The target is a stress-response A/B barrel domain-containing protein from Verrucomicrobiota.

Target sequence: MIHNVYFWLKKEVTAEQRATFESELKLLPKISYLASGAVGKPAATEARPVTDHSFDYSLSLTFKTMAEHVFYQGDCPDHKRFVDKCKPLFEKVIVYDTEELA

Starting nanobody, numbered sequentially along the chain: QVQLVESGGGLVQAGGSLRLSCAASGFNYRVWRMEWYRQAPGKEREGVAEIYGGGHGTRYADSVKGRFTISRDNAKNTVYLQMNSLKPEDTAVYYCNVEAAENPSTMLFYWGQGTQVTVSA

This is the structural model for those sequences.
């Protein structure tokens, strides 16, 4: 299953705080039990009505099983570290969890 | 209009107790989680206690386990932090945080202004 997250940071976030957010975000794809992971920013694609470039950062994590996703959300120390350090910077978060079509 | 009203901070001697309150109002959204964070001088803000799932689940930082208790009044959307056996290390500004679902996939994050807790030796 794929866990997709889009972050909007508060307007008051300083350059230093933003650098900290990026550093912490980049650690998440390195979690050893993941099938894959990536982080990003809005790509410089054409501004279309169906294209939302308003987010600040994205996270995509692919888990091998639903149990791994449950562990990530509830008990994973790497996820807890990210939340503790970065949640004060969040204004808005959108989550899209998807299952692969067979 | 969303409002978070914090109260209950103050000065207390080591070993004493305080009870913090955070009343959340003006939400058109489902309140999913209510939390207390704290920030001591020169330190990063840290999560202290959280309550979620309508009050069903709680979690505590190791440094406060057994001394602090978080509770929630669902009818009032008010979260409480009972702080017992206070130590000078608990001195910090305590912040209320509310996570509210705007819709199934979207979470909004609200913070109070903070209330000072000072624990003297």
């Amino acid at each position: 299953m794929i866990h997709n997250v889009y972050f909007w940071l508060k307007k008051e976030v300083t350059a230093e705080q933003r650098a900290t957010f990026e550093s912490e975000l980049k650690l998440l794809p390195k979690i050893s039990y993941l099938a894959s992971g990536a982080v990003g920013k809005p790509a410089a694609t054409e501004a279309r009505p169906v294209t939302d470039h308003s987010f600040d950062y994205s996270l995509s994590l692919t888990f091998k099983t639903m149990a791994e996703h449950v562990f990530y959300q509830g008990d994973c120390p790497d996820h807890k570290r990210f939340v503790d350090k970065c949640k004060p910077l969040f204004e808005k978060v959108i989550v899209y969890d998807t299952e692969e079509l067979a | 209009q969303v409002q978070l009203v914090e109260s209950g901070g103050g000065l207390v001697q080591a070993g004493g107790s305080l009870r913090l309150s955070c009343a959340a109002s003006g939400f058109n959204y489902r309140v999913w989680r209510m939390e207390w964070y704290r920030q001591a001088p020169g330190k990063e803000r840290e999560g202290v206690a959280e309550i979620y799932g309508g009050g069903h689940g709680t979690r505590y930082a190791d440094s406060v386990k057994g001394r602090f208790t978080i509770s929630r009044d669902n009818a009032k959307n008010t979260v409480y932090l009972q702080m017992n056996s206070l130590k000078p290390e608990d001195t910090a500004v305590y912040y209320c945080n509310v996570e509210a679902a705007e819709n199934p996939s979207t979470m909004l994050f609200y913070w109070g202004q903070g209330t000072q807790v000072t624990v003297s030796a």

All structures and binding effects described here were computed rather than measured.

## Step 1: positions 106 and 109

T106S and F109Q, both in the nanobody's CDR3, decreased predicted affinity. Thr106 had rested against Lys92 and Ile94 on a target strand, while Phe109 lay among the target's Lys87, Phe90, Lys92 and Val93. The variant could not be placed reliably. Losing a methyl group and exchanging a ring for a polar amide probably removed useful nonpolar surface. The starting design remained the incumbent.

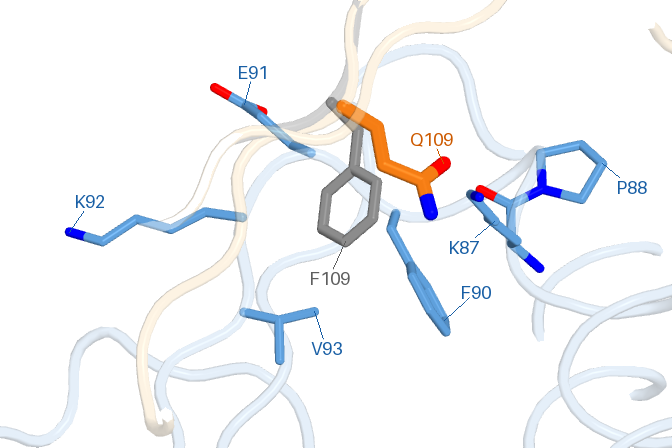
F109Q, overlaid on the earlier pose near Lys87, Phe90, Lys92 and Val93, with the old side chain gray, the new one orange and target residues blue. In every panel, a dashed line is a polar contact in that particular model; only those that persist from model to model count as bonds in the text.

## Step 2: positions 108 and 109

The predicted effect of L108Y with F109A was negative, and neither was kept. Leu108 had lain against the target's Lys92, but the new contacts were unknown because the pose was uncertain. Alanine could fill little of the space held by Phe109, making it the likelier cause.

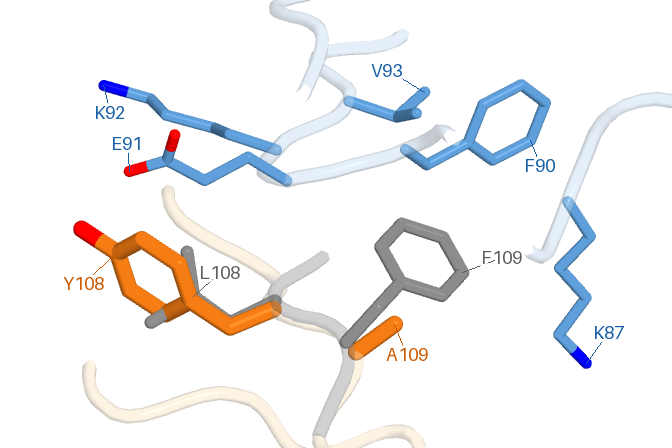
F109A and L108Y, overlaid on the earlier pose beside the target's Lys87, Phe90 and Lys92.

## Step 3: positions 105 and 108

S105N with L108Y was predicted to boost binding, and this became the incumbent. Ser105 had paired backbone to backbone with the target's Val95. Asn105 kept that pairing, added hydrogen bonds to the Val95 backbone and to Tyr96, and touched Ile94 and Tyr96, as suits an amide beside an exposed strand.

Tyr108 took over the contact with the target's Lys92, and the backbone of Phe109 gained a hydrogen bond to the target's Lys10. The edits shared the credit, but tyrosine's acceptance here pointed further toward F109A as the problem in step 2.

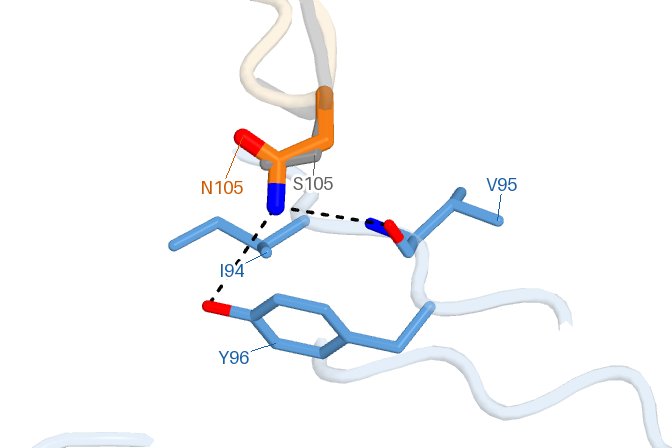
S105N alongside the target's Ile94, Val95 and Tyr96.

## Step 4: positions 46, 48, 103 and 107

Predicted affinity increased with E46V, V48I, N103S and M107Y, and all were carried forward. In the framework, Glu46 had only grazed the target's Asp84, whereas Val46 settled against it, plausibly easing repulsion between acids. Neighboring Gly47 gained a backbone hydrogen bond to the target's Lys80.

In CDR3, Tyr107 preserved methionine's backbone pairing with the target's Val93. Binder positions 48 and 103 had no lasting contact before or after. The gain came despite Arg45 leaving the target's Pro88 and Asn105 losing its bond to Tyr96.

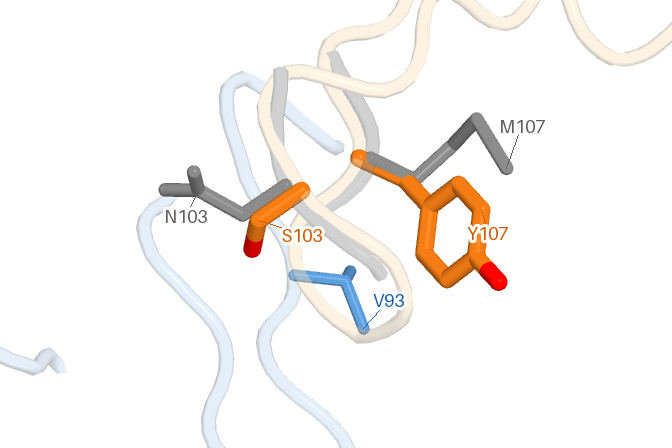
M107Y and N103S, with the target's Val93.

## Step 5: positions 29 and 100

With Y29E in CDR1 and A100L in CDR3, the nanobody was predicted to bind more tightly, and it became the incumbent. Neither position engaged the target before or after, and the binder's Asn97 lost its hydrogen bond to the target's Lys87. The contacts did not explain the improvement.

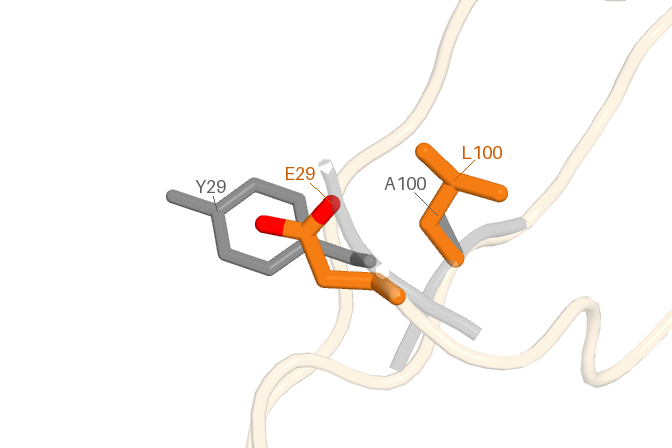
Y29E and A100L, with no target residue near enough to show.

## Step 6: positions 46 and 109

V46R with F109L sharply decreased predicted affinity and was discarded. In the incumbent, Val46 only brushed the target's Asp84. Phe109 held its nonpolar contacts, and its backbone bonded to the target's Lys10 and Glu91. The variant had no dependable pose, so there was no evidence that arginine reached the acid. Leucine may have been too small to replace the ring.

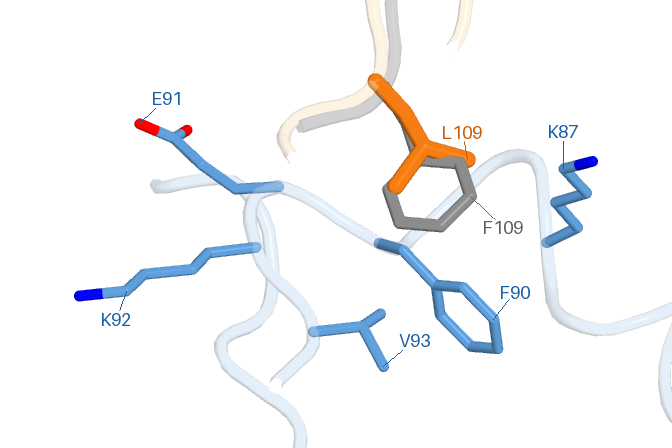
F109L among the target's Lys87, Phe90, Glu91, Lys92 and Val93.

## Step 7: positions 46 and 109

V46A and F109W together had a strongly negative predicted effect, leaving the incumbent in place. Again the binding geometry was unresolved. Alanine shortened a side chain that had made little contact with the target's Asp84, so suspicion fell more on tryptophan, whose larger ring may not have fitted between the target's helical Lys87 and its strand.

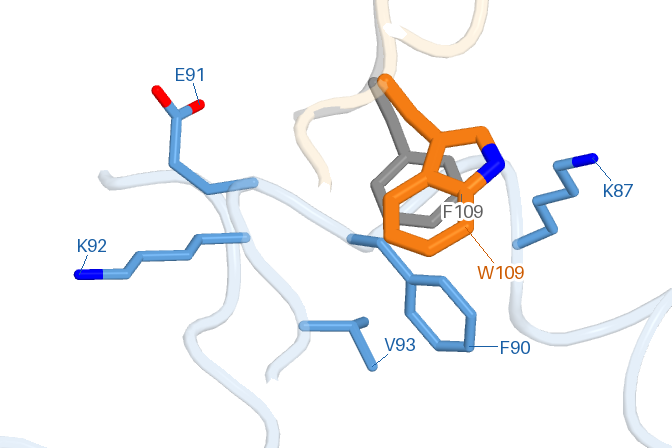
F109W beside the target's Lys87, Phe90, Lys92 and Val93.

## Step 8: positions 47, 99, 107 and 108

The combination of G47R, E99Y, Y107Q and Y108F was predicted to diminish binding greatly and was dropped. Gly47 had bonded through its backbone to the target's Asp84, and Glu99 had formed a salt bridge with Lys87. Tyr107 and Tyr108 had met the target's Val93 and Lys92, respectively.

No trustworthy pose emerged. Crowding the target helix with arginine and removing the acid opposite Lys87 were both plausible costs, but could not be separated from the other edits.

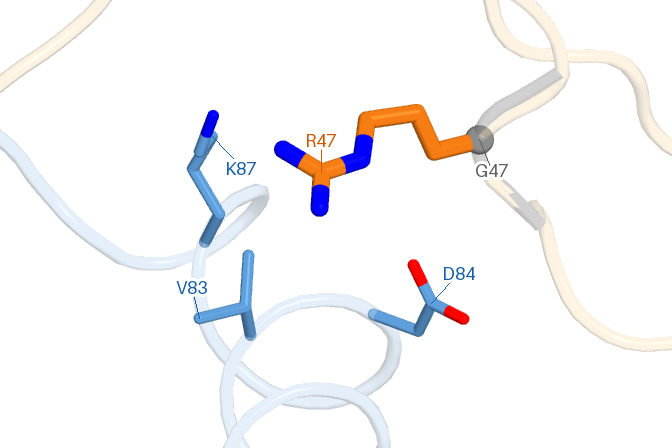
G47R, overlaid on the earlier pose next to the target's Val83, Asp84 and Lys87.

## Step 9: positions 97 and 106

After N97Y and T106Q in CDR3, predicted affinity fell steeply, and the incumbent stood. Asn97 had been at the fringe of the target's Lys87, and Thr106 against Lys92 and Ile94. With the variant's placement uncertain, I could only infer that tyrosine crowded the lysine, or that glutamine lost the fit of threonine, whose branched shape favors a strand.

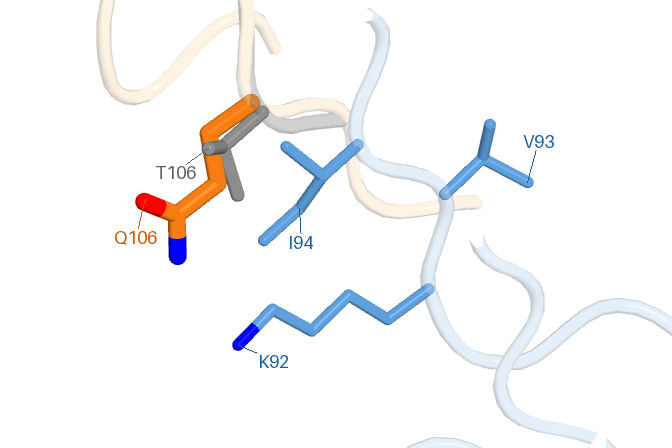
T106Q beside the target's Lys92, Val93 and Ile94.

## Step 10: positions 97 and 109

The variant carrying N97E and F109L was predicted to bind far more weakly and was set aside. Glu97, like asparagine, hardly reached the target's Lys87 and formed no salt bridge. Leu109 kept the contacts with the target's Lys87 and Phe90 and the backbone pairing with Glu91, but lost Lys92, Val93 and the bond to Lys10.

A new hydrogen bond from Tyr108 to the target's Lys92 did not compensate. The pattern suggested that leucine covered only the helix side of the phenylalanine's site.

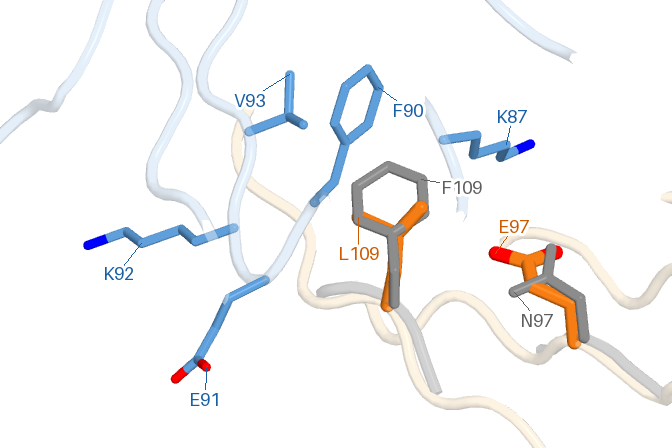
F109L and N97E, with the target's Lys87, Phe90, Lys92 and Val93.

## Step 11: positions 54 and 102

G54D in CDR2 and E102P in CDR3 had a positive predicted effect, giving a new incumbent. Neither site touched the target consistently in either form, but the binder's Tyr107 now leaned on the target's Val95. Proline might have stiffened the loop leading into the paired segment, although the edits were not tested separately.

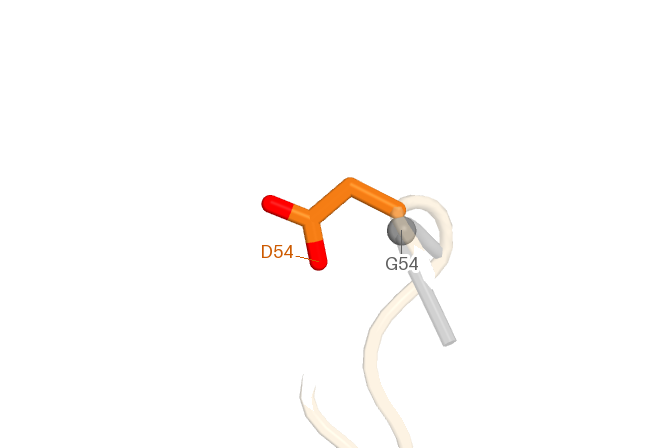
G54D, with no target residue close enough to draw.

## Step 12: positions 30 and 101

R30P with A101K left predicted affinity essentially unchanged, and the incumbent was retained. These CDR1 and CDR3 positions lacked stable target contacts both before and after, consistent with the neutral result.

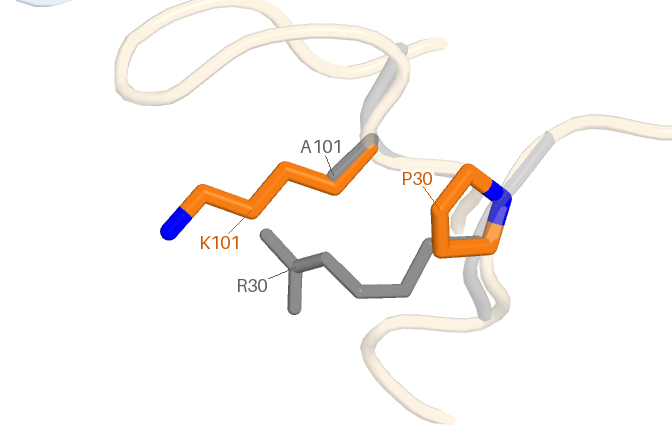
R30P and A101K, with no target residue nearby to display.

## Step 13: positions 107 and 108

Y107H and Y108V were predicted to diminish binding severely and were not adopted. His107 still paired with the backbone of the target's Val93 but no longer reached Val95. Val108 still touched the target's Lys92, while Gly47 lost its bond to Lys80. Backbone pairing alone was apparently insufficient, and the larger tyrosine rings probably covered the strand and the lysine's hydrocarbon stem better.

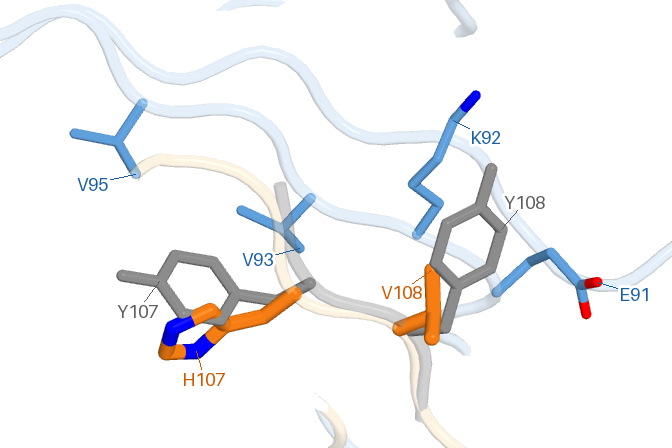
Y107H and Y108V along the target's Lys92, Val93 and Val95.

## Step 14: positions 30 and 50

The predicted effect of R30P with E50Q was neutral, so neither was kept. Proline at binder position 30 again found no partner, and CDR2 position 50 made no persistent target contact as either acid or amide.

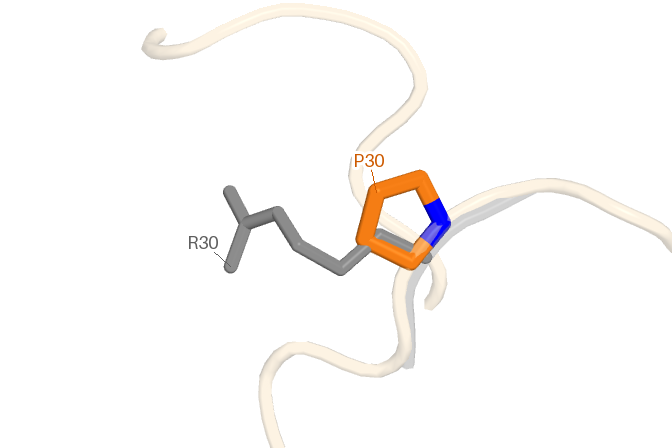
R30P, with no target residue within drawing range.

## Step 15: positions 29, 105, 107 and 108

Predicted affinity decreased with E29Y, N105S, Y107L and Y108L, and the incumbent stayed. Ser105 retained backbone pairing with the target's Val95 but lacked asparagine's extra hydrogen bond. Leu107 kept its pairing with the target's Val93 and lost the Val95 contact, while Leu108 still met Lys92. Binder position 29 remained out of contact.

Three of these edits restored starting residues, so the decline was consistent with the earlier gains, without showing which mattered most.

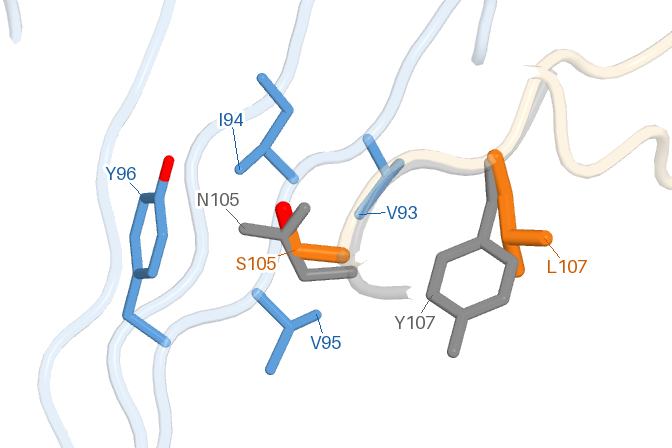
N105S and Y107L beside the target's Val93, Ile94, Val95 and Tyr96.

## Step 16: positions 47 and 109

G47A with F109M brought a large decrease in predicted affinity and was rejected. Ala47 kept the backbone bond to the target's Asp84 but lost that to Lys80. Met109 reached the target's Lys87, Phe90 and Val93 and still paired with Glu91, yet lost Lys92 and Lys10. Tyr107 also slipped off the target's Val95.

Added contacts from the binder's Asn97 and Glu99 to Lys87 did not make up for this. A flexible chain seemed a poor substitute for the flat ring, though alanine may also have disturbed the approach to the helix.

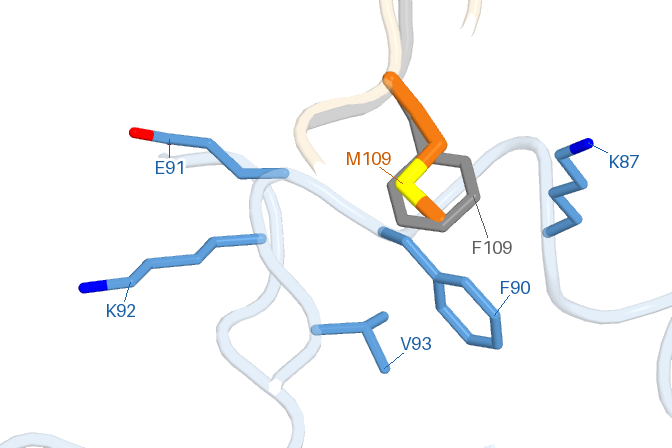
F109M among the target's Lys87, Phe90, Lys92 and Val93.

## Step 17: positions 28 and 50

N28T and E50Q made no appreciable difference to predicted affinity and were not carried forward. Both the CDR1 and CDR2 sites stayed without steady target contacts, so these polar exchanges probably had little to act on.

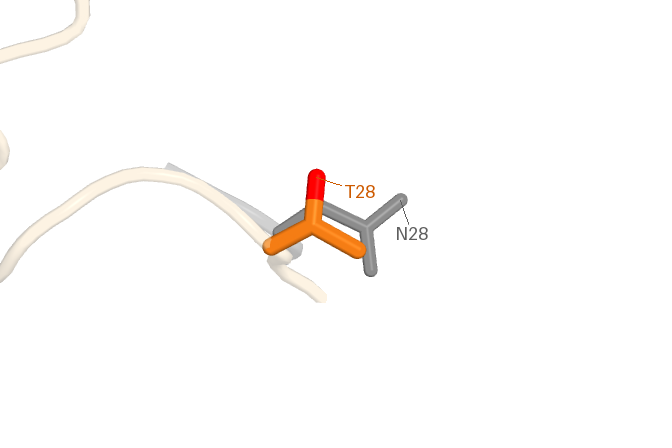
N28T, with no target residue close enough to include.

## What the target wants

The best design was the incumbent from step 11, carrying Y29E, E46V, V48I, G54D, A100L, E102P, N103S, S105N, M107Y and L108Y. It had a confidently modelled interface and was predicted to bind far more tightly than the start.

Final sequence: QVQLVESGGGLVQAGGSLRLSCAASGFNERVWRMEWYRQAPGKERVGIAEIYGDGHGTRYADSVKGRFTISRDNAKNTVYLQMNSLKPEDTAVYYCNVELAPSPNTYYFYWGQGTQVTVSA

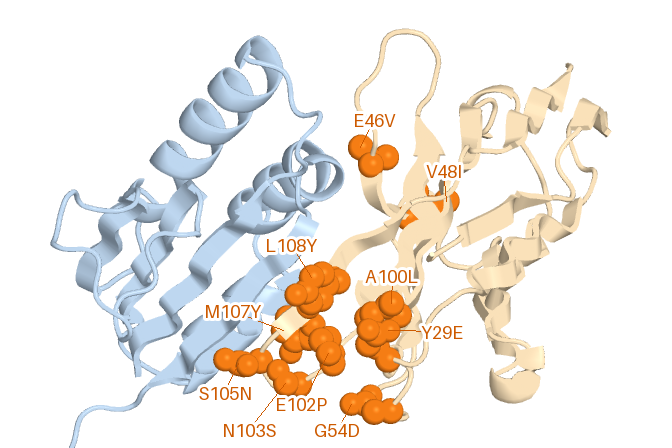
The final complex, with the target pale blue, the binder pale orange and side chains differing from the start shown as orange spheres.

The predictions favored a CDR3 running along the target's strand, with binder positions 105, 107 and 109 paired to the backbones of Val95, Val93 and Glu91. The preferred side chains were a hydrogen-bonding asparagine at 105, a compact threonine at 106 against Lys92 and Ile94, and tyrosines at 107 and 108 over Val95 and Lys92. Phenylalanine at 109 bridged helix and strand. Every variant replacing it, with a smaller, larger or polar residue, lowered predicted affinity, though each also carried another edit.

On the helical side, the favored design set Glu35 and Glu99 against the target's Lys87, despite the nearby like charge of the binder's Arg33. Arg45 and Trp111 lay on the target's Pro88, and Arg59 engaged Gly74 and Asp75. Uncharged Val46 sat by the target's Asp84, and Gly47 offered its backbone to Lys80 and Asp84.

The predictions argued against replacing Phe109 or Thr106, shrinking the tyrosines, enlarging Gly47 or Asn97, or removing the acid at 99, with the caution that all these lessons came from combined edits.